Scientist: A methionine just past the end of a strand marks this site on a flavoprotein domain-containing protein from Elusimicrobiota.

The target is: MALENKNVILGICGSIAAYKSCDIIRQLVKLKANVECILTRGGSKFITPITLQTLSKNKVYIDMFEIPDKWEISHILLAKKADIIVIVPATADIIARFACGRADDLLACTVLASKADILICPAMNANMFNHRATRKNIETLKSYGYRFAMPEKGELACGDCGDGRLASVEVIIKEISR

The starting minibinder is: GRLRKMRFRRDNYLLIVERRKDPETNIEYVQVRVSRIKEDGSLKVGFIILINDKEKLEELMEEIRKEFTEV

The two are predicted to dock like this:
Amino acid sequence: MALENKNVILGICGSIAAYKSCDIIRQLVKLKANVECILTRGGSKFITPITLQTLSKNKVYIDMFEIPDKWEISHILLAKKADIIVIVPATADIIARFACGRADDLLACTVLASKADILICPAMNANMFNHRATRKNIETLKSYGYRFAMPEKGELACGDCGDGRLASVEVIIKEISR
Amino acid sequence: GRLRKMRFRRDNYLLIVERRKDPETNIEYVQVRVSRIKEDGSLKVGFIILINDKEKLEELMEEIRKEFTEV
């Protein structure tokens, strides 16, 4: 699966599954994609910007406050030629923000202003994933045309078992390649 | 080396481009701090762009110079 010249933005949210984004970056770079990362405030508690920059060899955008102003500046400075924006891992919080159209952080502003394909890769504990509100938000986002790499059943990075484990790196790469 | 700051403006946005060195790891990188200039003249930081790759930095700087005015 060659991804030469494909422009990928990775949105990295605050989940223990964030470490798997590092493997995804390595695989995408190996496949010749151009990878830029947006690190949410929550994501920065799990992965350092320097790690992301080193792996991608590209720009890392670090959210420092609630709302930049906004689609104009992010259009100019973020890769405006993004083919796909991948939210990996996507928390219940970011999924809810997208579903109700909130643009109060850099990642949400970018997604809501973009014409790129959107791939959402949820990771959360099973009760949160199966909660009626989360499922409704996922349905809403699917109706917007957003794609999902749905979480797997099995052990989570924290030792829990359930439906909320981040999809495998292989599955996510396959979805990016479509 | 010496820290060098460059400043770029477009509308109410100020970009401060600065080479930095992490004191613990000694990793050098370029930071672009994207701030909004408020009506009272103070700055509110929105986000930071971090980059260490020479080729991608050149691309970013070309884009900045194209869209912003150095001040």

Colleague: That is target Met64. The binder's fourth strand pairs with the target backbone there and at Val60, Ile62 and Phe65. All structures and binding outcomes here are computed, not measured.

Scientist: Is the binder variant G46V/I49S worth pursuing?

Colleague: No, predicted binding is far worse. Val46 touches target Ile67 and Lys70 but loses glycine's backbone hydrogen bonds to Met64 and Phe65. Ser49 keeps target Tyr61 while losing Lys59 and Leu77. Either mutation could be responsible.

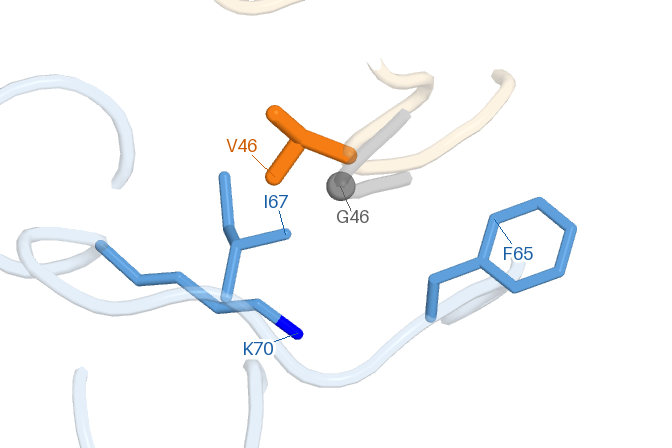
G46V, old side chain gray and new orange, with target Phe65, Ile67 and Lys70 in blue. Only one of the repeated predictions is pictured each time, with dashes for its possible hydrogen bonds; the text follows the consensus of the predictions, so the two can differ.

Scientist: Could K44R/L50I boost affinity?

Colleague: Yes, it is predicted to. Lys44 only grazes target Phe65, whereas Arg44 lies against Phe65 and Ile67 and hydrogen-bonds to Glu66's backbone. Binder Ile50 adds nonpolar contact with target Pro49 and Ile50. Both mutations may help, and both enter the working design.

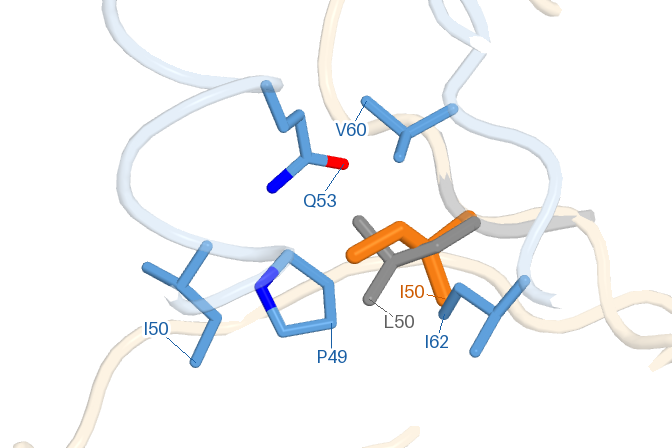
L50I with target Pro49, Ile50, Gln53 and Ile62.

Scientist: So if I introduce I49L/D53P, does binding go down?

Colleague: Yes, modelled binding drops. Leu49 keeps target Lys59 and Tyr61, but binder Ile51 and Asn52 lose their backbone hydrogen bonds to target Gln53, perhaps because proline constrains the loop.

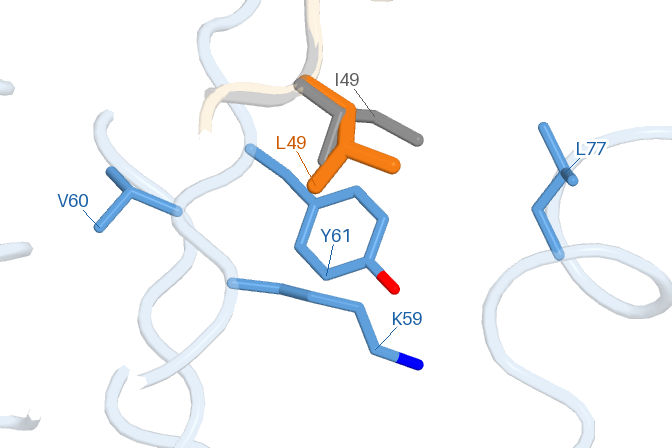
I49L with target Lys59, Tyr61 and Leu77.

Scientist: I need to match the working design. Does D22N/I49M clear that bar?

Colleague: No, it is predicted to fall short. Asn22 largely gives up aspartate's contact with target Ile50, and Met49 retains target Tyr61 but loses Lys59.

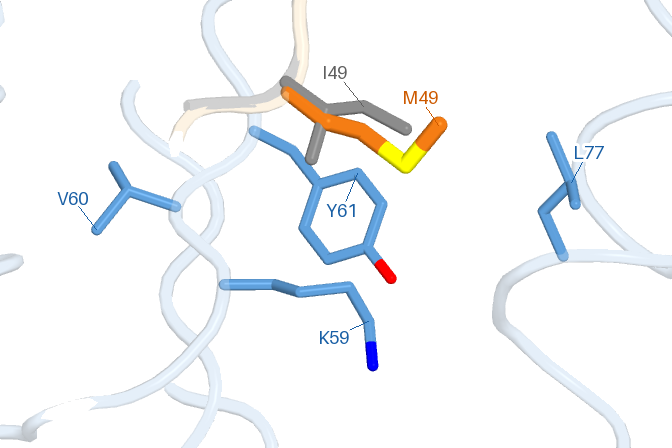
I49M with target Lys59, Tyr61 and Leu77.

Scientist: Is I48M/F68V worth pursuing?

Colleague: No, expect weaker binding. Met48 preserves isoleucine's contacts with target Ile62 and Met64, but the smaller Val68 scarcely reaches phenylalanine's partner, target Ile73.

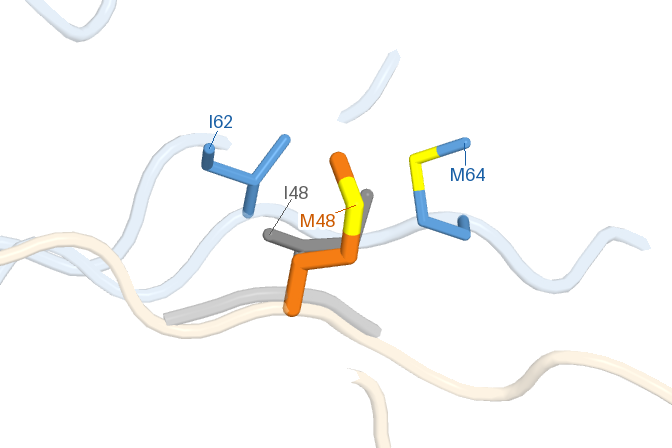
I48M with target Ile62 and Met64.

Scientist: Could F47Q/E63K strengthen binding?

Colleague: No, predicted binding falls sharply. Phe47 nestles against target Tyr61, Ile73 and Leu106, while polar glutamine only skims the surface. That lost hydrophobic packing probably outweighs Lys63's new hydrogen bonds to the target backbone at Leu78 and Ala79.

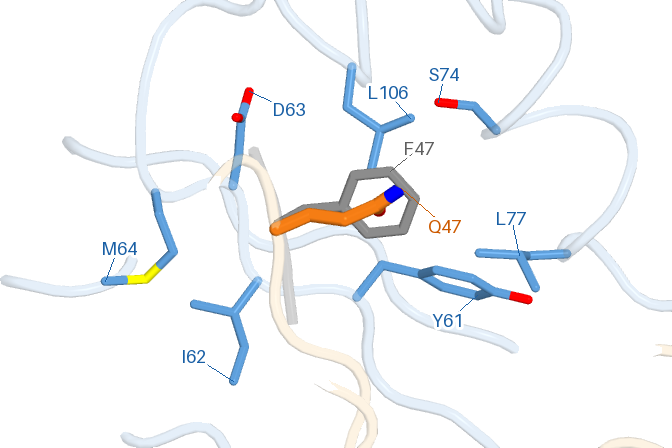
F47Q with target Tyr61, Leu77 and Leu106.

Scientist: With R44Y/F47W, does binding go down?

Colleague: Yes, in the prediction. Tyr44 keeps target Phe65 and Glu66, exchanging Ile67 for Pro68 and Trp71. Trp47 gains target Ile67, Trp71 and Ser74 but leaves Tyr61. Bulkier rings apparently reach further without fitting better.

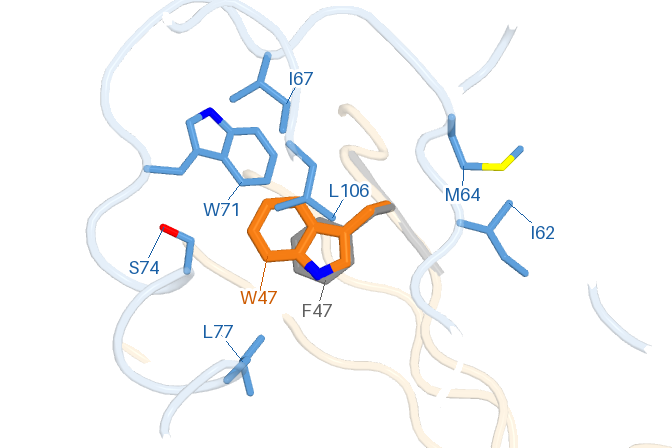
F47W with target Ile67, Trp71, Ser74 and Leu106.

Scientist: Does G46T/I51Q at least match the working design?

Colleague: No, its computed binding is weaker. Thr46 stays paired with target Met64 and Phe65 but loses glycine's hydrogen bond to Lys70. Gln51 keeps isoleucine's partners, while binder Asn52 loses its backbone bond to target Gln53.

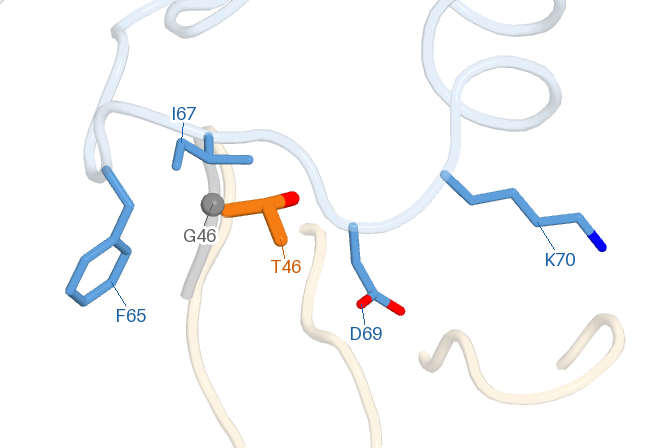
G46T with target Phe65, Ile67 and Lys70.

Scientist: Is F47M/F68V worth taking further?

Colleague: No, it is predicted to bind worse. Met47 holds target Tyr61 and Leu106 but trades Ile73 for Ser74. Val68 also largely loses Ile73, so that hydrophobic target residue may be less well covered.

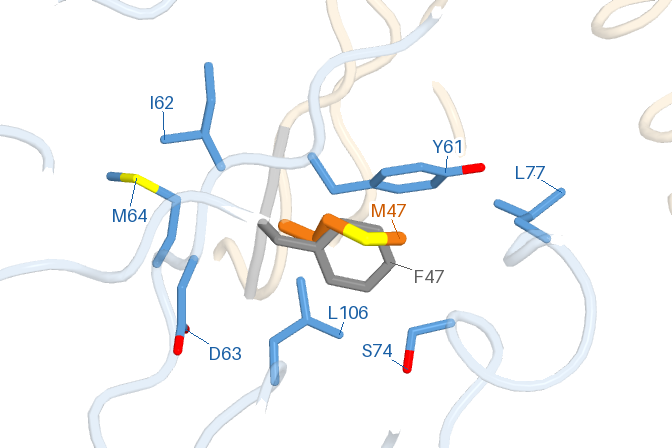
F47M with target Tyr61, Ser74 and Leu106.

Scientist: Could V45Y/I49V raise affinity?

Colleague: No, expected affinity falls. Tyr45 contacts target Phe65 instead of Met64, while the shorter Val49 retains target Lys59 and Tyr61. Leaving the methionine may be the cost.

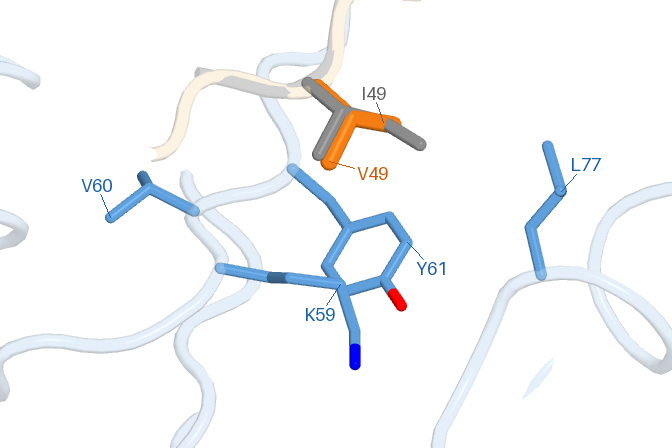
I49V with target Lys59, Tyr61 and Leu77.

Scientist: If I introduce F47M/I50A, does binding drop?

Colleague: Yes, it is predicted to. Met47 again loses target Ile73. Ala50 preserves backbone pairing but loses target Pro49, Ile50 and Ile62. A new salt bridge from binder Arg44 to target Asp69 apparently cannot compensate.

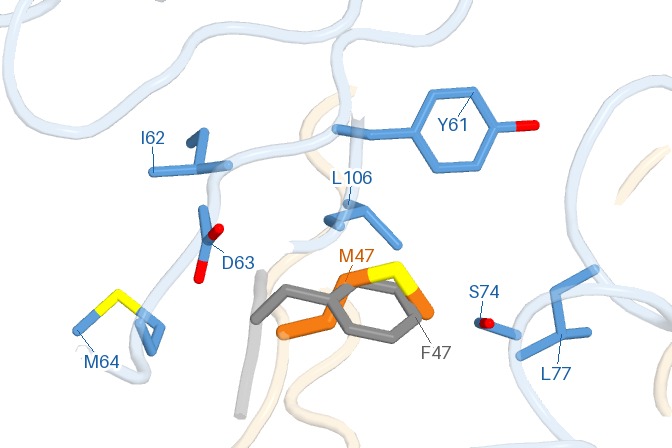
F47M with target Tyr61, Ser74 and Leu106.

Scientist: Does Y29H/F68I clear the working design's bar?

Colleague: No, predicted binding falls far short. His29 loses a faint contact with target Gln53, and Ile68 still meets target Ile73. Binder backbone bonds to Gln53 disappear, but that also happens in milder setbacks, so the contacts don't explain this drop's size.

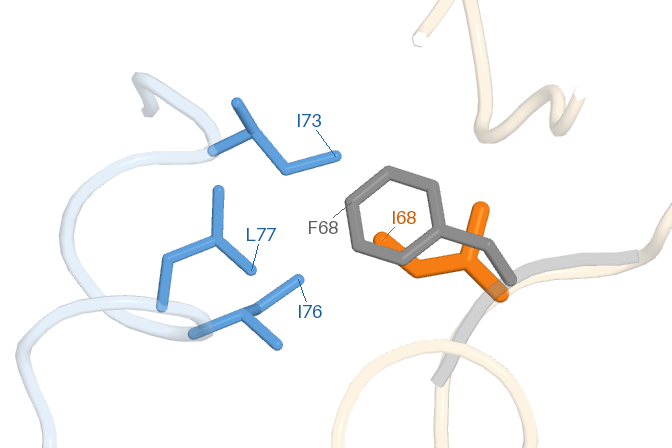
F68I with target Ile73, Ile76 and Leu77.

Scientist: Is I48L/I51T worth pursuing?

Colleague: Yes, modelled binding improves. Leu48 keeps target Ile62 and Met64, while Thr51 keeps target Gln53 and Lys59 but releases Asn58. The gain may be indirect: binder Val45 now pairs with target Phe65's backbone, and binder Arg36 meets target Pro68. This becomes the working design.

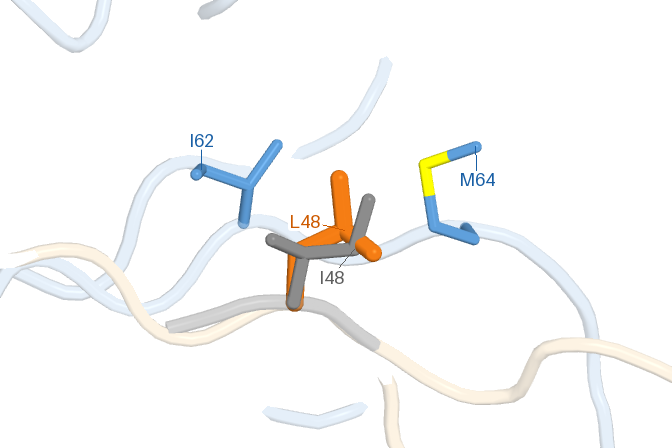
I48L with target Ile62 and Met64.

Scientist: Could R10F/L48F boost binding?

Colleague: No, the prediction is weaker binding. Phe48 retains leucine's partners, but Phe10 loses arginine's contact with target Ile76. Binder Tyr13 also shifts from target Ile67 and Pro68 toward Trp71, so the cause is unclear.

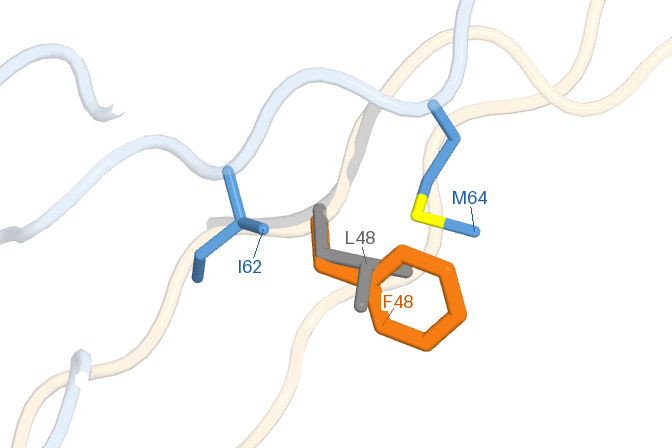
L48F with target Ile62 and Met64.

Scientist: Does binding go down with K21R/E67N?

Colleague: Yes, computed binding drops. Position 21 stays off the interface, and Asn67 touches target Ile76 as glutamate does, which explains little. Elsewhere, binder Tyr13 and Arg36 lose target Ile67, as in the previous round.

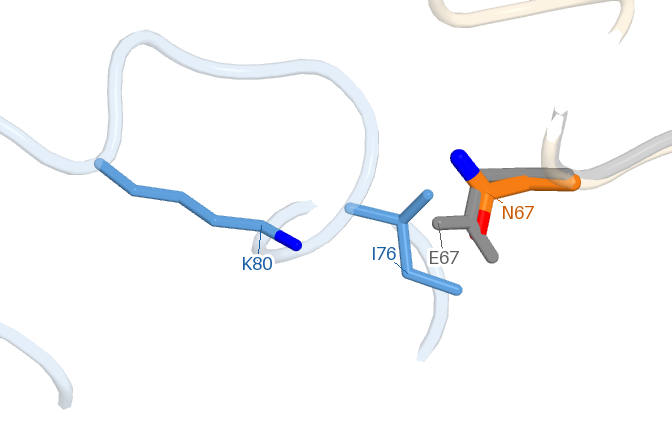
E67N with target Ile76 and Lys80.

Scientist: Is V45A/L48N at least as good as the working design?

Colleague: No, it is predicted to be far worse. Ala45 loses contact with target Met64 and backbone pairing with Phe65. Asn48 still meets target Ile62 and Met64, but its polar amide probably suits them poorly. The whole binder shifts, and its Arg10 leaves target Ile76.

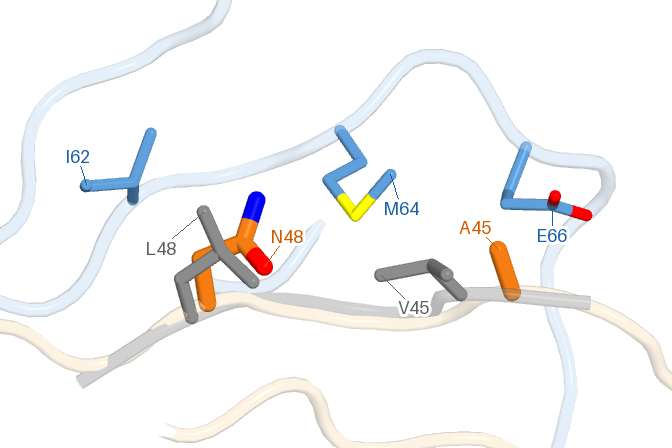
V45A/L48N with target Ile62, Met64 and Glu66.

Scientist: Is R33A/D53N worth pursuing?

Colleague: Not for binding, which is predicted to stay about level. Position 33 has no lasting target contact either way. Asn53 turns a glancing touch on target Lys57 into packing and a hydrogen bond to its backbone, without evident benefit. The working design stays.

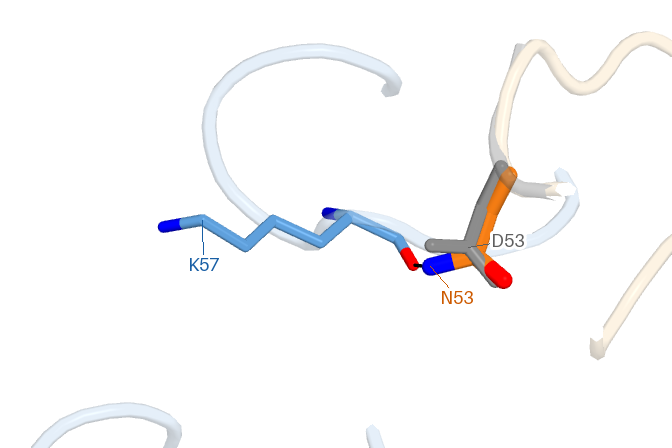
D53N with target Lys57.

Scientist: Which design comes out best overall?

Colleague: The one carrying K44R/I48L/L50I/I51T, with a confidently modelled interface and better predicted binding than the start: GRLRKMRFRRDNYLLIVERRKDPETNIEYVQVRVSRIKEDGSLRVGFLIITNDKEKLEELMEEIRKEFTEV

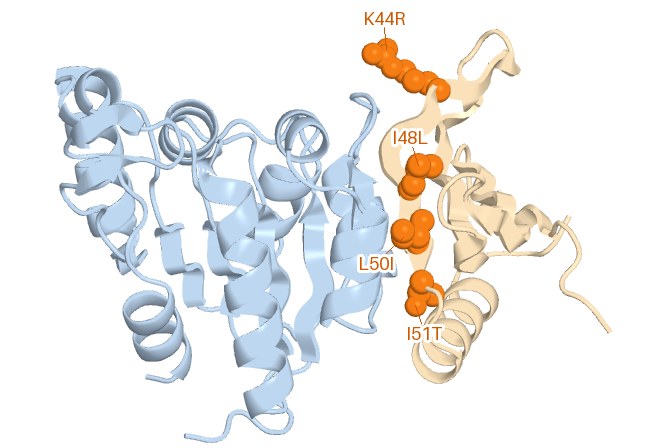
The final complex, target pale blue and binder pale orange, with the K44R/I48L/L50I/I51T side chains as orange spheres.

Scientist: What does this target want from a binder?

Colleague: The predictions favor a strand paired with target Val60, Ile62, Met64 and Phe65, with hydrophobic side chains covering the surrounding surface. Every round combines mutations, so individual preferences are inferences.

On that binder strand, they favor Arg44 reaching target Phe65 through Ile67, Val45 against Met64, and glycine at 46. Phe47 suits the target's Tyr61, Ile73 and Leu106 patch. Branched aliphatic residues follow: Leu48 on target Ile62 and Met64, Ile49 on Lys59 and Tyr61, and Ile50 on Pro49 and Ile62. Binder Thr51 and Asn52 offer backbone hydrogen bonds to target Gln53. Further out, binder Phe68 covers target Ile73, while binder Arg10 and Glu67 meet target Ile76.

The predictions disfavor designs with polar residues at binder positions 47 to 49, a branched side chain at 46, alanine at 45 or 50, or aliphatic replacements for Phe47 and Phe68. Designs with larger aromatics on the strand also fare worse, so extra bulk is no substitute for fit.